# Substitutions in a minibinder designed against ComE operon protein 2

The target was ComE operon protein 2.

Target sequence: MERIQWKEYFMAQSQLLALRSTCTRLSVGATIVKDNRIIAGGYNGSVSGEVHCIDAGCYVEDGHCIRTIHAEMNALLQCAKMGVSTEGAHIYVTHFPCIHCTKSLIQAGIKKIYYAEDYKNHPYAVELLAKNEIETEKIDFNPQHVAHYFEQM

Starting binder sequence: GEEEEIREILREVKRRLEEADDPEIKEMASDFLSAVEDNFRRGRISRETFRRYLRAALELLEQ

All structures and outcomes described here were computed rather than measured, and may not reflect real binding.

## Binder contacts at target Q107 and along helix 2

Following R55E, the target was predicted to be bound less well than by the starting design, which served as the first reference. R55, in binder helix 3, had rested against target Q107, whereas E55 could not be placed reliably. The shorter side chain or the reversed charge may have been responsible, but the model offered no dependable contacts with which to decide. R55 was kept.

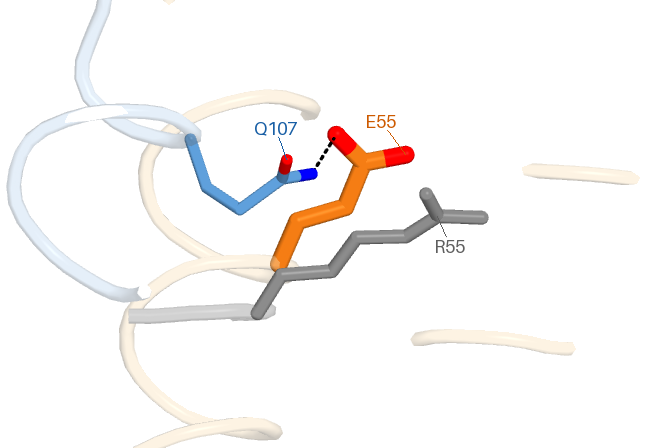
R55E beside target Q107, with the old side chain in gray, the new one in orange and target residues in blue. Throughout, dashed lines are the polar contacts of just the one model drawn; the text goes by what most predictions agree on, which may be fewer bonds.

When the binder took on M28F, the predicted result was an improvement in binding. In helix 2, M28 had lain against target I69 and M73. F28 kept these partners and also reached V47, N74 and L77, suggesting that a broad, rigid ring covered this largely nonpolar patch more fully than a flexible methionine. Elsewhere, binder N39 gained a hydrogen bond to the backbone of target K81, while binder Y53 and E59 met target A80 and Q107, respectively. This variant became the reference.

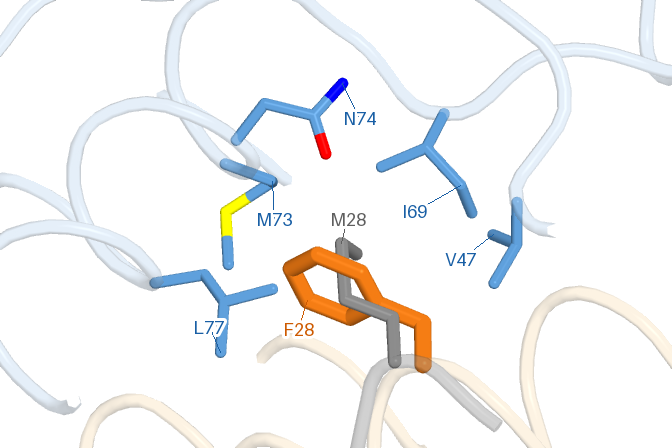
M28F with target V47, I69, M73, N74 and L77.

The D31E variant was modelled as a better binder of the target than the reference. D31, also in helix 2, had only grazed target L77 and K81. E31 settled against both and formed a salt bridge with K81, so the extra methylene probably brought the same negative charge within reach of the lysine. Although binder Y53 lost its contact with target A80, D31E was carried forward alongside M28F.

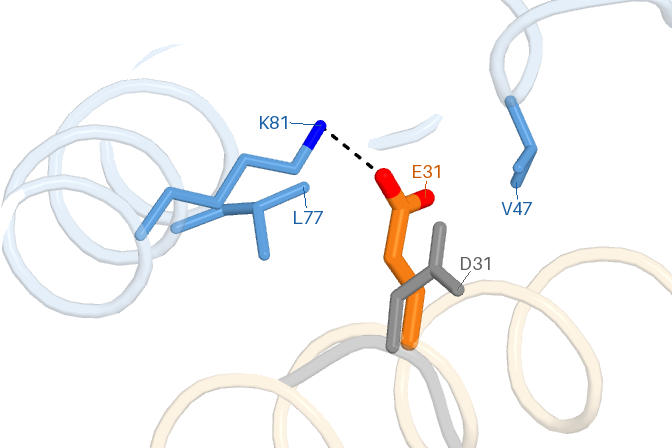
D31E with target V47, L77 and K81.

The E24H variant, built from this reference, was predicted to be much the weaker binder. E24, early in helix 2, had contacted target S46 and R67 and hydrogen-bonded to the backbone of V47, while lying close to the like charge of target E50. H24 contacted E50 and R67 but lacked the hydrogen bond, and binder F28 lost touch with target N74. The backbone bond, and perhaps a negative charge near R67, apparently outweighed any relief of repulsion from E50. E24 was retained.

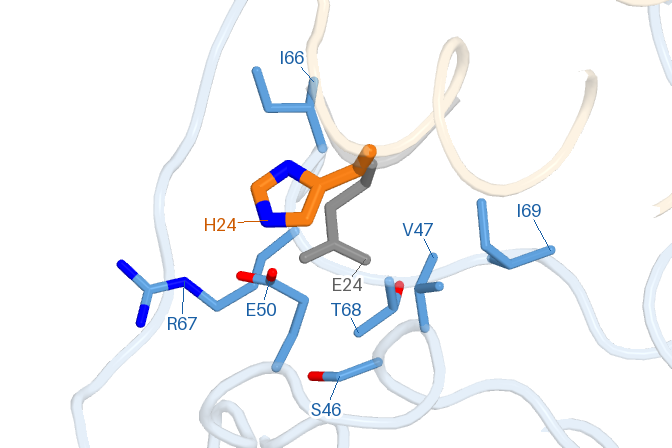
E24H with target S46, V47, E50, I66, R67, T68 and I69.

## Helix 3 and the loop leading into it

Following R55E, now introduced into the M28F+D31E reference, the target was expected to be bound far less well. R55 had again leaned on target Q107, and again the model gave no trustworthy placement for glutamate. The stronger predicted interface along helix 2 therefore did not make this substitution tolerable, and the arginine stayed.

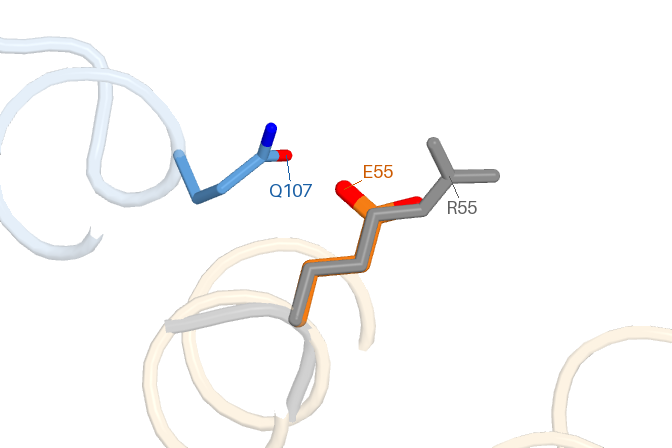
R55E in the M28F+D31E background, beside target Q107.

With R44W in the binder, the computed result was a large loss of binding. R44, in the loop before helix 3, had made only glancing contact with target G83, and the position of W44 was left uncertain. So marginal a contact did not explain the loss. A bulky, hydrophobic indole may have suited the binder's loop poorly, compared with a flexible, charged side chain. The substitution was not adopted.

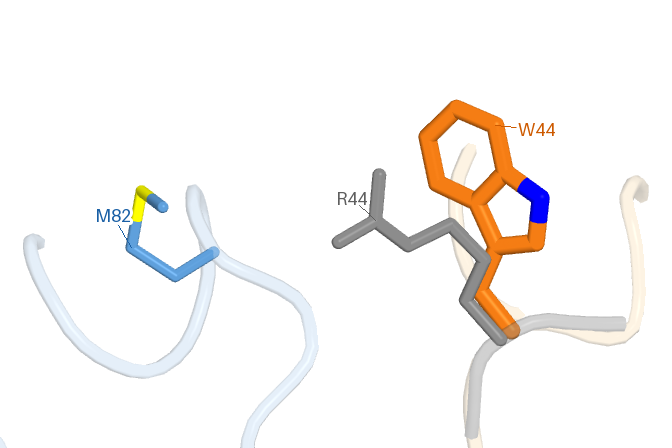
R44W near target M82, with the variant superimposed on the pose of the earlier design.

Toward the target, the Y53H variant was predicted to be a far worse binder than the reference. Y53, in helix 3, had hydrogen-bonded to the backbone of target V84, in the loop that follows the helix bearing A80. No reliable arrangement emerged for H53. Histidine is smaller and more polar than tyrosine and may have filled this site inadequately, although the uncertain structure could not confirm this. Y53 was kept.

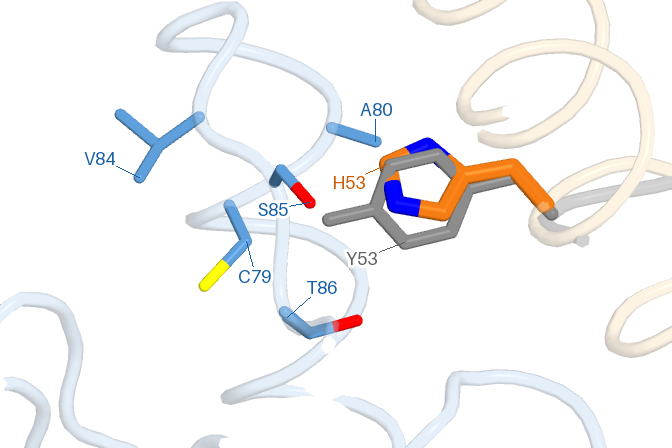
Y53H with target C79, A80, V84, S85 and T86.

The A56V variant was made from the same reference and emerged as the stronger binder in the prediction. A56, in helix 3, had sat against target S104 and formed a backbone hydrogen bond with it. V56 instead engaged Q107 and A108, where its branched, nonpolar side chain plausibly filled space that alanine had left open.

Neighboring contacts shifted as well. Binder Y53 regained target A80, whereas binder T49 lost a hydrogen bond to target S85, and binder R52 and E59 parted from target A108 and Q107, respectively. M28F+D31E+A56V became the reference.

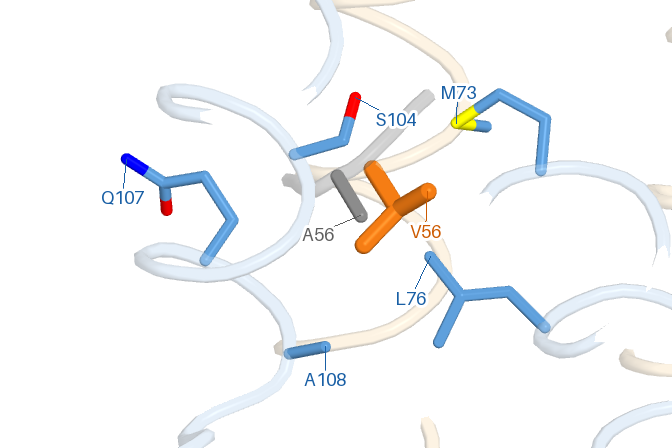
A56V with target M73, L76, S104, Q107 and A108.

Following T49L, the target was predicted to be bound much more weakly than by the reference. Both threonine and leucine at this helix 3 position lay against target S85, and binder L60 even gained a contact with target M73, so the contacts did not account for the decline. A small, polar side chain may simply have been a better neighbor for the serine-bearing loop than a larger hydrophobic one. T49 remained.

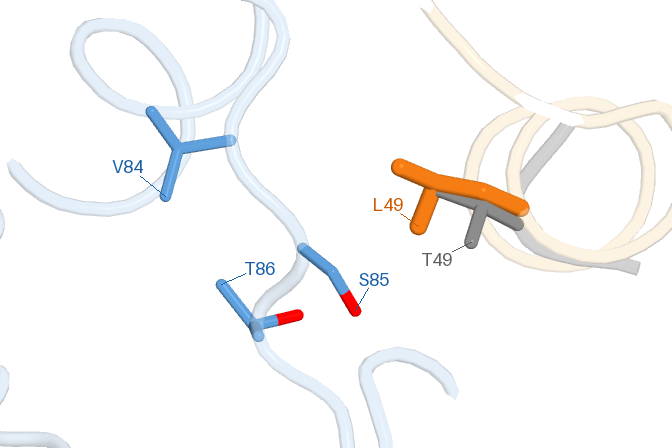
T49L with target V84, S85 and T86.

When the binder acquired E59K, the expected result was a loss of binding. E59, late in helix 3, had lain alongside target K103. K59 kept that contact and added Q107, but it placed a positive charge beside the target lysine. Repulsion probably cost more than the added contact returned, and the reference was unchanged.

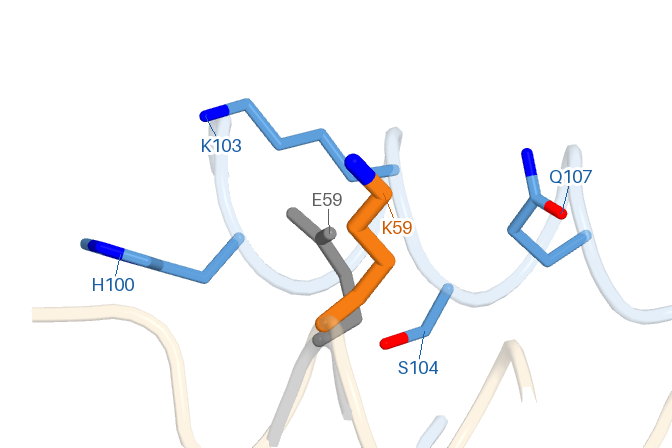
E59K with target H100, K103, S104 and Q107.

## The aromatic positions and the margins of the interface

The A20Q variant was computed to be about as good a binder as the reference. Position 20 lay in the loop before helix 2, and neither alanine nor glutamine made a persistent contact with the target. The longer, polar side chain presumably found nothing to engage, and it was not carried forward.

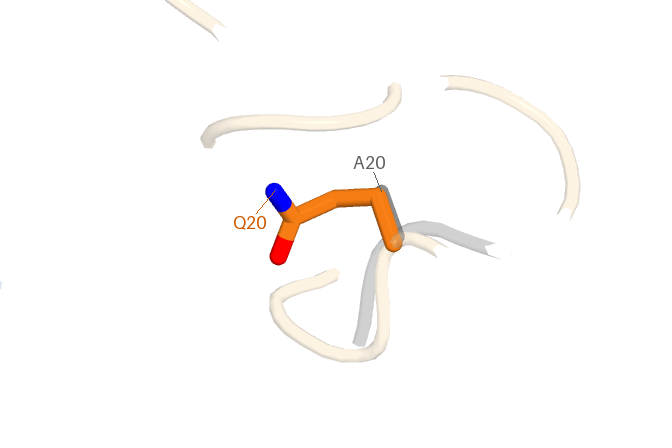
A20Q, with no target residue close enough to be drawn.

Derived from the reference, the Y53F variant was predicted to be neither appreciably stronger nor weaker. Y53 had contacted target A80 and hydrogen-bonded to the backbone of V84. F53 gave up that bond but nestled against C79, A80 and T86, while binder R44 gained a hydrogen bond to the backbone of target M82. Set against the histidine result, this suggested that the large, hydrophobic ring mattered more than the hydroxyl, whose loss the new contacts may have offset. The reference kept tyrosine.

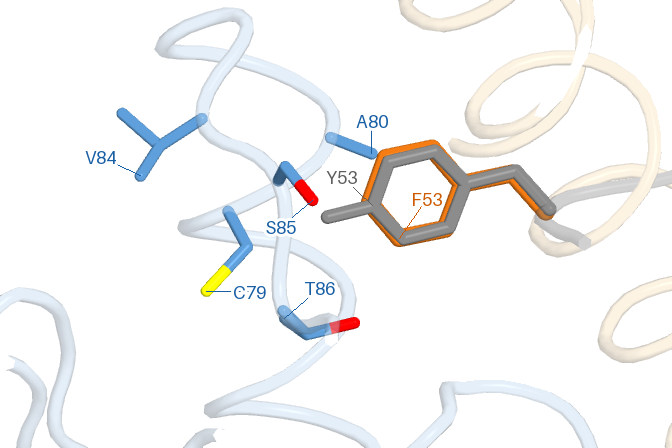
Y53F with target C79, A80, V84, S85 and T86.

Following E59R, the modelled binder held the target far less well than the reference did. Like the glutamate, R59 contacted target K103. Binder R44 gained a hydrogen bond to the backbone of target M82, but binder E24 lost its bond to the backbone of target V47. As with E59K, a positive charge next to K103 was the likely liability, although it was not evident why arginine fared worse than lysine. E59 was retained.

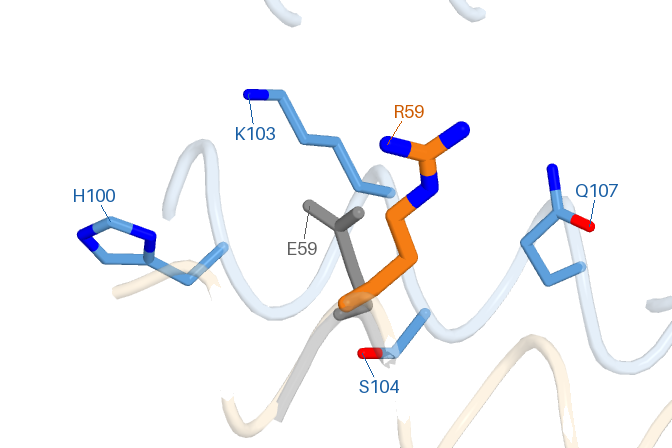
E59R with target H100, K103, S104 and Q107.

Giving the binder F32Y resulted in a large predicted loss of binding. F32, in helix 2, had been seated against target L76, L77 and A80, and Y32 kept only L77 and A80. Binder Y53 also left target A80 and gained a hydrogen bond to the backbone of target T86. The added hydroxyl was probably hard to accommodate on this nonpolar surface, since burying a polar group without a partner is costly. Tyrosine and phenylalanine were thus not interchangeable here as they had been at position 53, and F32 was kept.

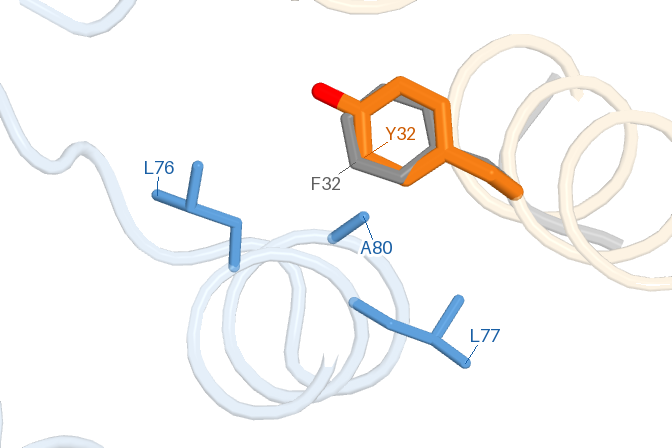
F32Y with target L76, L77 and A80.

With respect to the target, the I25K variant was a worse binder than the reference in the prediction. I25, in helix 2, had just brushed target I69, and K25 made no lasting target contact. Binder L60 gained a contact with target M73, but the hydrogen bond from binder E24 to the backbone of target V47 disappeared. The isoleucine may have helped to position its neighbor, a role for which a flexible, charged lysine was less suited. The substitution was discarded.

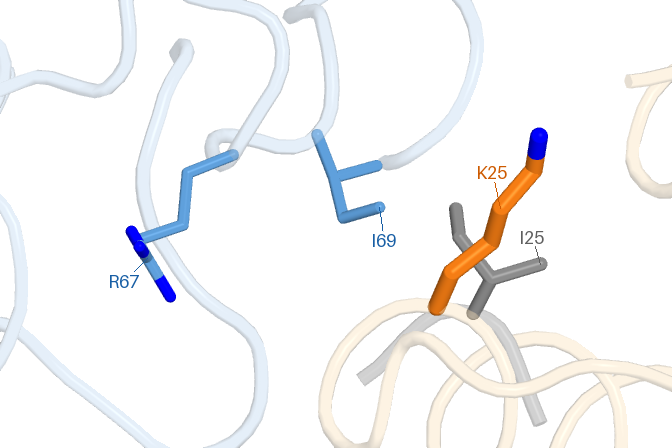
I25K with target R67 and I69.

The Y53E variant was built from the reference and was expected to be by far the weaker binder. The contact of Y53 with target A80 and its hydrogen bond to the V84 backbone gave way to only faint contacts of E53 with A80 and T86. Binder R52 lost its hydrogen bond to the backbone of target Q107, although it gained contact with A108, and binder L60 met target M73. Together with the histidine and phenylalanine variants, this pointed to a site that needed aromatic, hydrophobic bulk. Y53 was again retained.

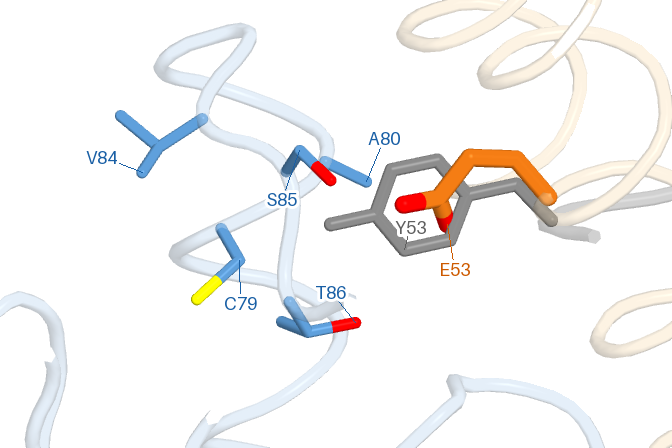
Y53E with target C79, A80, V84, S85 and T86.

Following D22E, the target was predicted to be bound about as well as by the reference. D22, in the loop before helix 2, had contacted target R67 in the starting design but had no consistent partner in the reference. E22 found none either. Unlike at position 31, lengthening the acidic side chain brought no new interaction, and the substitution was not kept.

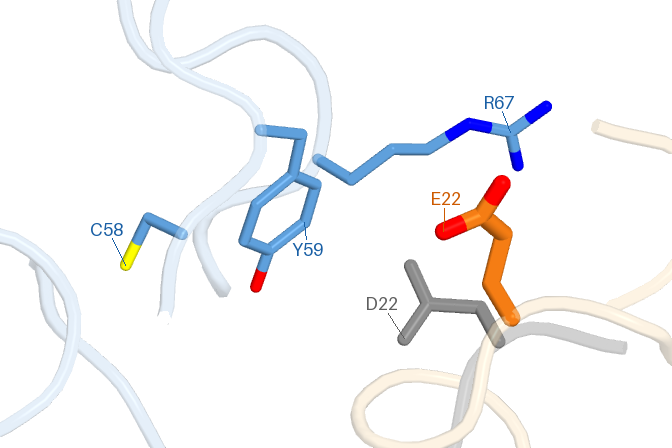
D22E with target C58, Y59 and R67.

## The interface as a whole

The best design overall was M28F+D31E+A56V. It was predicted to bind far better than the starting design, and its interface was modelled with confidence.

Final binder sequence: GEEEEIREILREVKRRLEEADDPEIKEFASEFLSAVEDNFRRGRISRETFRRYLRVALELLEQ

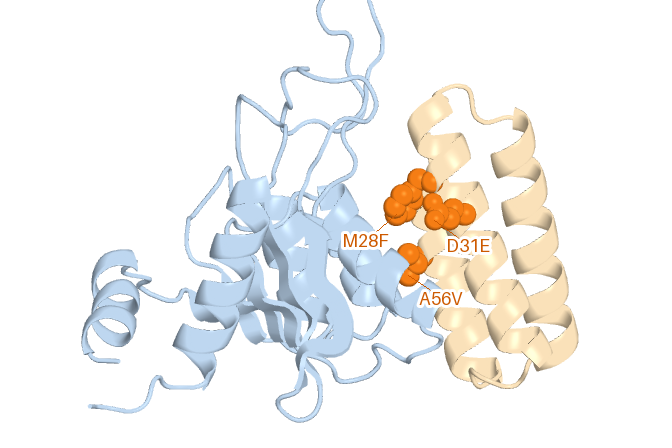
The final complex, with the target in pale blue, the binder in pale orange and the side chains that differ from the start as orange spheres.

On binder helix 2, the predictions favored phenylalanines at positions 28 and 32, covering the mostly nonpolar target surface of I69, M73, L76, L77 and A80. Glutamates were preferred on either side, with E24 bonding to the target V47 backbone and E31 long enough to pair with target K81. Isoleucine was preferred to lysine at position 25.

On helix 3, they favored a large aromatic ring, tyrosine or phenylalanine, at position 53 near target A80, and valine over alanine at position 56 against target Q107 and A108. The small, polar T49 suited target S85, R55 suited target Q107, and the acidic E59 suited target K103.

Other binder residues contributed to the modelled interface but were never varied. A35 met target A80 and K81, N39 bonded to their backbones, and I45 lay against target G83. R52 formed a salt bridge with target E87 and a hydrogen bond to the target Q107 backbone.

The substitutions tried at binder loop positions 20 and 22 made little predicted difference. The predictions argued against a hydroxyl on the ring at position 32, smaller polar or charged residues at 53, a positive charge at 59, glutamate at 55, histidine at 24, and bulky hydrophobic replacements at 44 and 49.